Nanobody recognition of a YCII-related domain-containing protein from Nostoc sphaeroides

Target sequence: MSQLFAVVVATVREYYDYKNAHPEHDLNQLAWFREQYEKGTLLCCGPFFPHDGTGLWVIQAENLEAAQAIVNSSPRVRDGMLADSARVVKWEVHIGRDRFESVNR

Starting nanobody, numbered sequentially along the chain: QVQLQESGGGLVQAGGSLRLSCTASGRVDRIYIMGWFRQAPGKDREFVAAISKNGKTTDNAGSVKGRFTISRDNAKNTVYLQMNSLKPEDTAVYYCAAVEADDDDVWLDELYWGQGTQVTVSS

Structure prediction before any mutation:
Amino acid sequence: MSQLFAVVVATVREYYDYKNAHPEHDLNQLAWFREQYEKGTLLCCGPFFPHDGTGLWVIQAENLEAAQAIVNSSPRVRDGMLADSARVVKWEVHIGRDRFESVNR
Amino acid sequence: QVQLQESGGGLVQAGGSLRLSCTASGRVDRIYIMGWFRQAPGKDREFVAAISKNGKTTDNAGSVKGRFTISRDNAKNTVYLQMNSLKPEDTAVYYCAAVEADDDDVWLDELYWGQGTQVTVSS
């Protein structure tokens, strides 16, 4: 509700081997996405095309520190599957914010 | 469309055992991970166990390691959770979960949940 953040993510090179060896990883990550969406902290997420392990999460939080804490609670971060190039940046939506609010219904 | 139905919950004494079952129906050919979560009143849902499609790779939460065993029968699209040495803190609603692969989504697959089955462990 307070502020929006773009989380530009990339998975590490090892992700595919890791997920095959650790069935809990993607299960926990998908459960985490659904929980954050139901709480209203995650507004949307998805991979970029063409698929190269990069994507975008849009979250809302009071400030950057809170947004980073949300991201750090994800299984992707806890299991070391997000690349160091991942960024959490404040995203000032000047046009179209109301459309995010109607999508979350 | 995948539907999950849990069974096998109930009331059991501390130290006892239960076996939960979860059967998947609908479009089950692309399910590759199945697992269990649980939620006690007033607490967040927590991971319990997961099993890979071929059944060869499993993982359990640390709190249940050595006591709970996950297995699956792919011919029946069913996953099992054998719960031994049950403790009162294992009391929760247990939810089956399944992940359907999305070939175009490198990090976001479709997640399905069952309705849950109650497990109550009395002291």

Every structure and every effect on binding described here is a computed prediction, not a measurement.

Trial 1. The replacements N54R/D105Y are made in the starting nanobody, which serves as the first reference, or best design so far. Its N54, in CDR2, has no steady target contact, while D105, in CDR3, rests against target P47. The variant is predicted to bind much more strongly and becomes the reference. Neither new side chain has a steady partner, but CDR2 engages differently: K56 meets target P23, T58 meets target E24, and T57 leaves target A21 and P23. Binder D59 also no longer lies close to target E24. Relief of that like-charge pairing may help, though the gain cannot be assigned to either replacement.

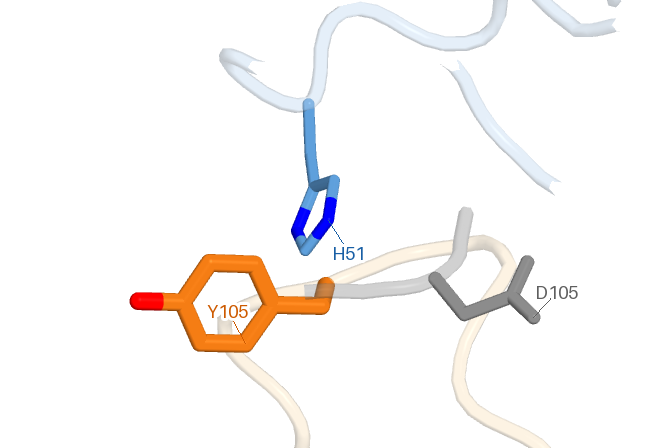
D105Y near target H51, with the old binder laid onto the new pose, the old side chain gray, the new one orange and target residues blue. Throughout, dashed lines are the polar contacts of just the one model drawn; the description keeps to bonds found in a majority of the models.

Trial 2. A50I/Y105S alters binder A50, which lies in CDR2 against target P23 and E24, and Y105, which has no steady partner. The prediction, in short, is much worse binding, and the reference stands. No reliable pose emerges. A branched isoleucine may be too bulky where alanine sits close to the target helix, but the loss of the tyrosine could also contribute.

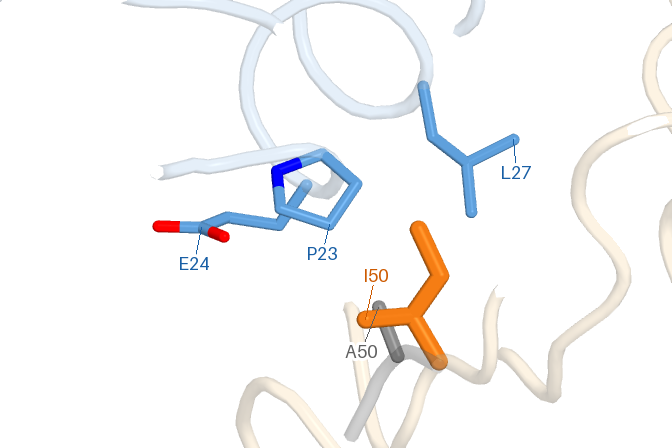
A50I with target P23, E24 and L27.

Trial 3. G35V/E110R changes binder G35 in CDR1, which grazes target L27, and E110 in CDR3, which grazes target L30. In this variant, predicted recognition is far poorer, and both replacements are dropped. The binder cannot be placed with confidence. Valine may fill space that target L27 needs, and arginine puts a positive charge at a position that formed a salt bridge with target R34 in the starting design. Either could be responsible.

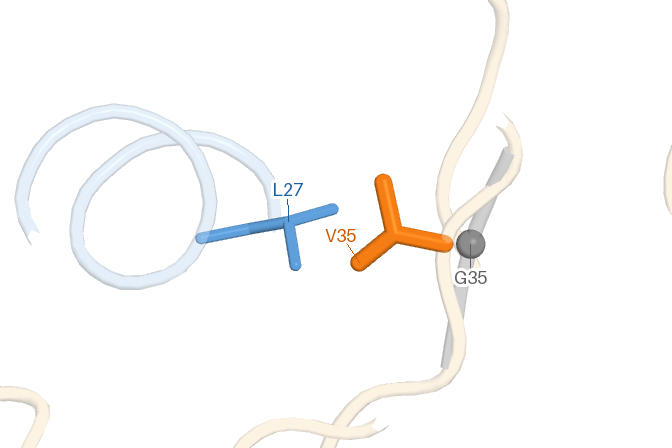
G35V beside target L27, with the variant laid onto the earlier design's pose.

Trial 4. T58H/L108N replaces binder T58, which packs against target P23 and E24 and hydrogen-bonds to the latter, and CDR3 residue L108, which lightly touches target P47. With both in place, modelled binding is weaker than for the reference, which is retained. Histidine keeps the packing and the hydrogen bond, whereas N108 has no steady contact. This casts some suspicion on the exchange of a hydrophobic leucine for a polar amide, without clearing the histidine.

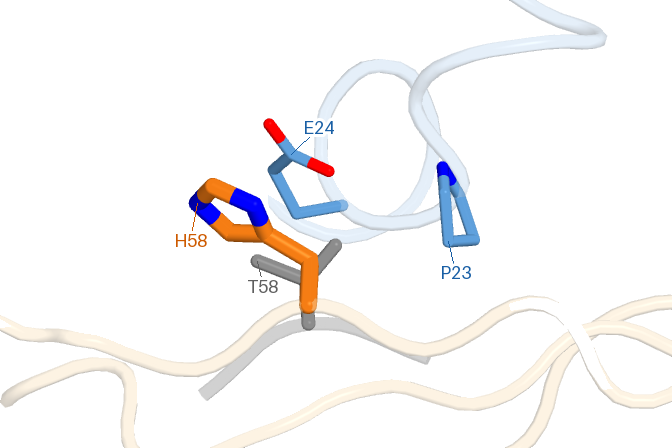
T58H with target P23 and E24.

Trial 5. T58Y is a single replacement of the same CDR2 threonine, with its contacts to target P23 and E24. The expectation is that it greatly weakens binding, so it is set aside. The model finds no dependable pose. Since histidine preserved the contacts here, a ring as such seems admissible, but the longer tyrosine may not fit or may carry its hydroxyl beyond the reach of target E24.

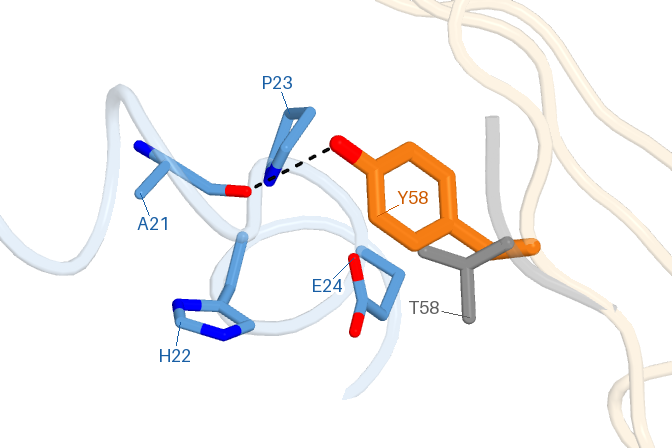
T58Y with target A21, H22, P23 and E24.

Trial 6. K56G removes the CDR2 side chain that lies against target P23. The computed verdict is weaker binding, and the lysine stays. Glycine makes no steady contact. The methylene groups of lysine probably provide a useful nonpolar cover for the proline ring, and glycine may also loosen the loop.

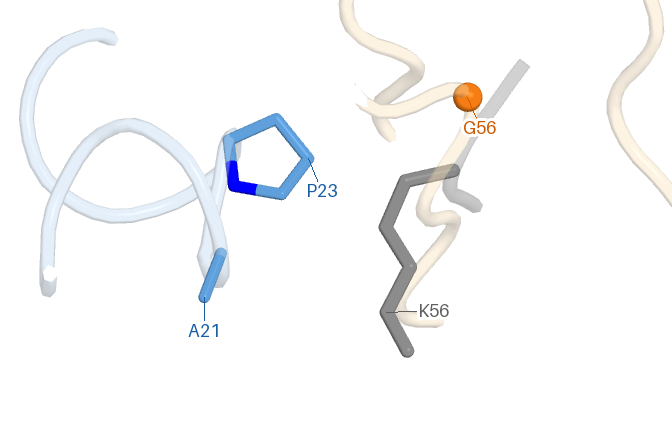
K56G with target A21 and P23.

Trial 7. L111Y alters the CDR3 leucine that packs against target L30 and A31. The variant is predicted to bind less tightly than the reference and is not kept. Tyrosine still reaches target L30 but loses A31. In the binder's framework, W113 gains contact with target R34 and F47 loses contact with target L27. Leucine appears to match this small aliphatic patch better than a long, flat ring with a polar tip.

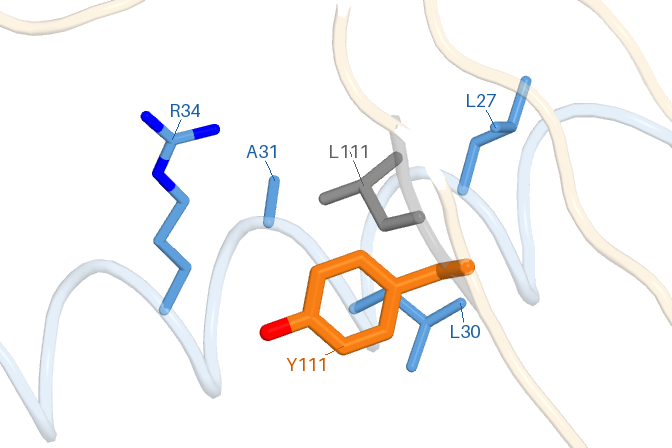
L111Y with target L27, L30, A31 and R34.

Trial 8. G35W/V106Y enlarges binder G35, at the margin of target L27, and CDR3 residue V106, which contacts target Y15. In brief, much worse binding is expected, and the reference is unchanged. No convincing pose is found. Both variants that give position 35 a side chain fare badly, which suggests there is little room there. Each carries a second replacement, however, and here crowding by Y106 is also possible.

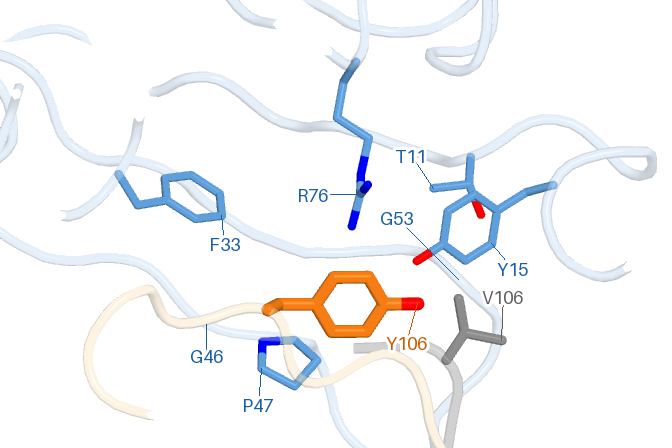
V106Y among target residues including Y15, P47 and R76, with the variant laid onto the earlier design's pose.

Trial 9. E110Y replaces the binder glutamate that just brushes target L30. Modelled recognition is far poorer, and the glutamate is retained. Tyrosine does pack against target L30, but the whole pose shifts. Binder Y32 meets target K19, binder I33 moves from target P23 toward D26 and L30, and framework F37 loses target L27 and A31. The local gain seems to come at the cost of the wider hydrophobic fit. Like arginine, tyrosine also lacks the negative charge that could complement target R34.

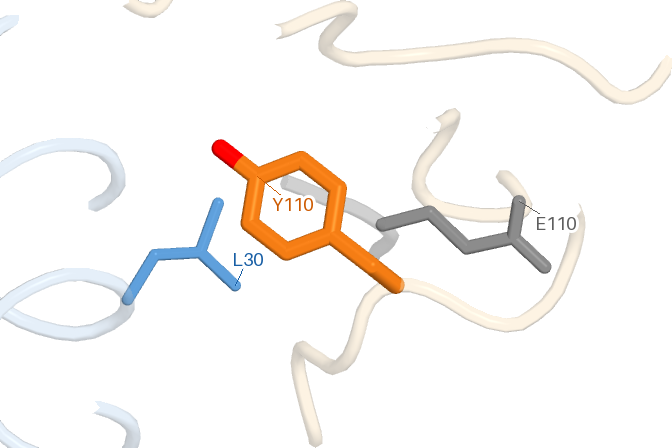
E110Y beside target L30.

Trial 10. S52N lengthens a CDR2 serine that makes only glancing contact with target P23. With this replacement, predicted binding is stronger, and the variant becomes the reference. Asparagine packs against the proline and forms a hydrogen bond to the backbone of target N20. Its amide probably has just the reach needed to do both, which the shorter serine lacks.

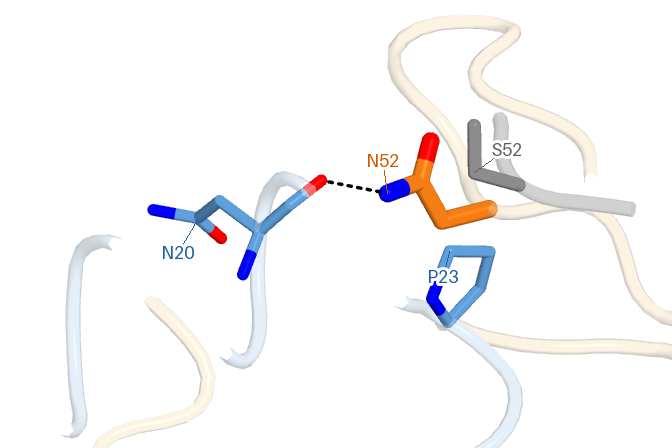
S52N with target N20 and P23.

Trial 11. I33V trims a carbon from the CDR1 isoleucine that contacts target P23 and L27. The expectation is that binding stays about the same, so the reference keeps its place. Valine retains both contacts, suggesting that either branched aliphatic residue serves. Binder F47 loses target L27 without evident penalty, so that contact alone is unlikely to explain the result of trial 7.

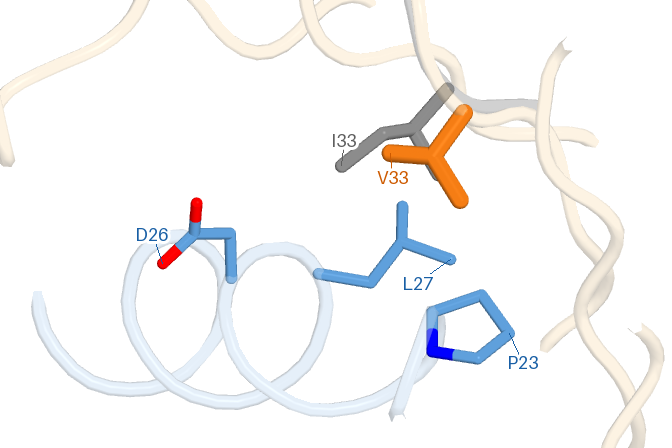
I33V with target P23, D26 and L27.

Trial 12. R54P replaces the binder arginine, which in the present reference rests against target N20. The computed verdict is no appreciable difference, and arginine is carried on. Proline has no steady target contact. Neither the positive charge nor the contact with target N20 appears to be essential at this position.

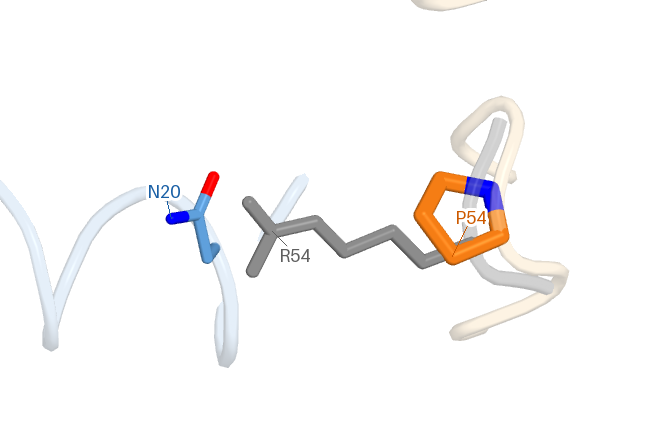
R54P near target N20.

Trial 13. V99L extends the CDR3 valine that packs against target L27 and L30. The variant is predicted to bind far less tightly and is discarded. Leucine keeps target L30 but exchanges L27 for D26, and binder F47 also loses target L27. The longer side chain seems to overshoot, trading a hydrophobic partner for a charged one. Shape evidently matters here as well as hydrophobicity.

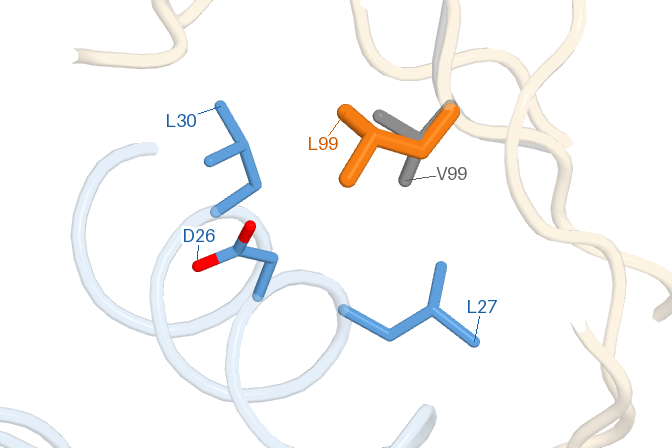
V99L with target D26, L27 and L30.

Trial 14. N52W/W107S changes binder N52, which bonds to the backbone of target N20 and touches P23, and CDR3 residue W107, which lies against target P47. The short answer is much worse predicted binding, and the reference stands. No trustworthy pose results. One replacement puts a bulky ring where a small amide fits, and the other strips a broad aromatic surface from CDR3. Either might suffice, and the trial does not separate them.

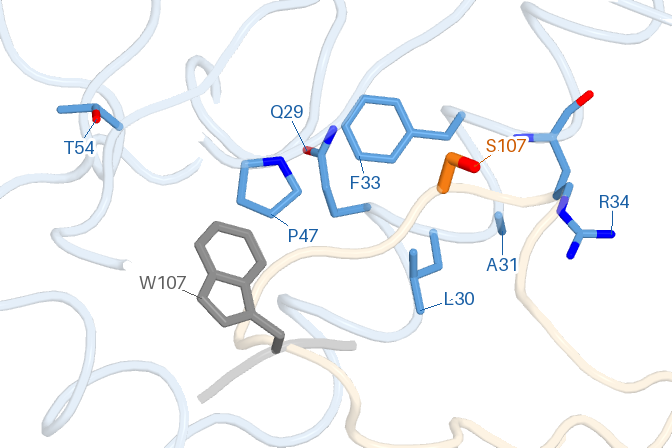
W107S among target residues including L30, F33 and P47, with the variant laid onto the earlier design's pose.

Trial 15. D109L replaces a CDR3 aspartate that has no steady target contact. In this variant, computed recognition is better, and it becomes the reference. Leucine has no steady partner either, so direct contacts do not explain the gain. Binder D109 lay near the like-charged target D26 in the starting design, and removing its charge may ease a repulsion or alter how the loop settles.

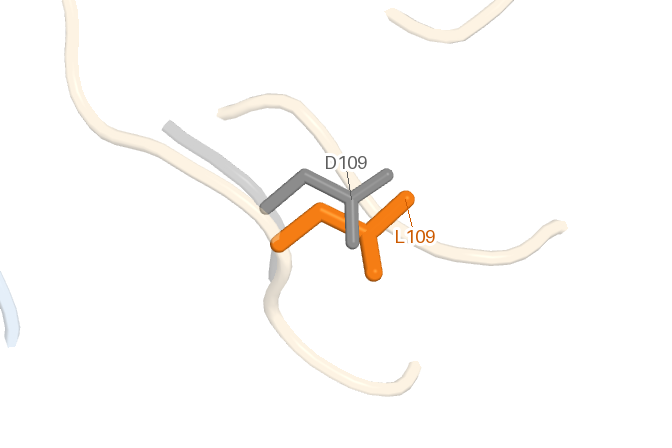
D109L, with no target residue close enough to be drawn.

Trial 16. T57K/L108N alters binder T57, which skims target P23, and L108, which now packs against target D26 and L30. With both in place, modelled binding is weaker, and neither is adopted. Lysine likewise only skims the proline, and N108 has no steady contact, although binder L109 now reaches target L30. Binder R54 leaves target N20, and the hydrogen bonds from binder Y105 to target K19 and from binder W107 to target H51 are lost. Leucine 108 may help hold CDR3 in position, but L108N is never tested alone.

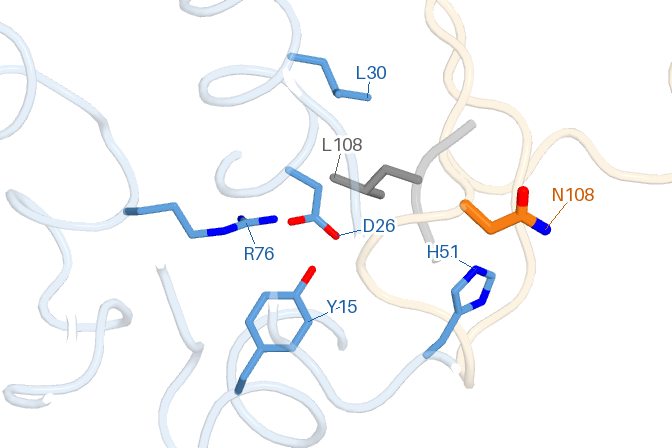
L108N with target Y15, D26, L30, H51 and R76.

The best design overall comes from trial 15 and carries S52N/N54R/D105Y/D109L. It has a confidently modelled interface and is predicted to bind far better than the starting nanobody.

Final sequence: QVQLQESGGGLVQAGGSLRLSCTASGRVDRIYIMGWFRQAPGKDREFVAAINKRGKTTDNAGSVKGRFTISRDNAKNTVYLQMNSLKPEDTAVYYCAAVEADDDYVWLLELYWGQGTQVTVSS

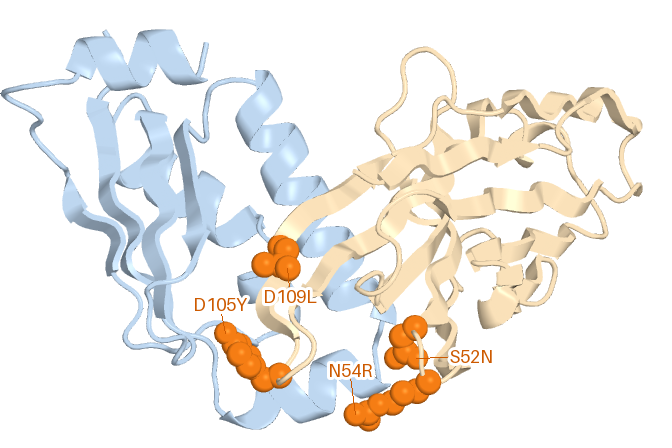
The whole final complex, with the target pale blue, the binder pale orange and the side chains that differ from the start shown as orange spheres.

The predictions favor a close hydrophobic fit to the helical face formed by target L27, L30 and A31. The binder supplies this with framework aromatics F37, F47 and W113 and with CDR3 residues V99, L108 and L111. Valine is preferred to leucine at 99, and leucine to tyrosine at 111. Around target P23, the favored binder has isoleucine or valine at 33, alanine at 50, lysine at 56, asparagine at 52 to reach the backbone of target N20, and threonine at 58 to hydrogen-bond with target E24.

In the final model, binder E110 forms a salt bridge with target R34, binder W107 lies against target P47 and hydrogen-bonds to H51, and binder Y105 and V106 make backbone hydrogen bonds with target K19. Position 54 accepts proline as well as arginine, and 109 does better with leucine than with aspartate. The predictions argue against tyrosine at 58 or 110 and glycine at 56. Less certainly, since these changes come only in pairs, they discourage added bulk at 35, 50, 52 or 106, arginine at 110, and small polar residues at 107 or 108.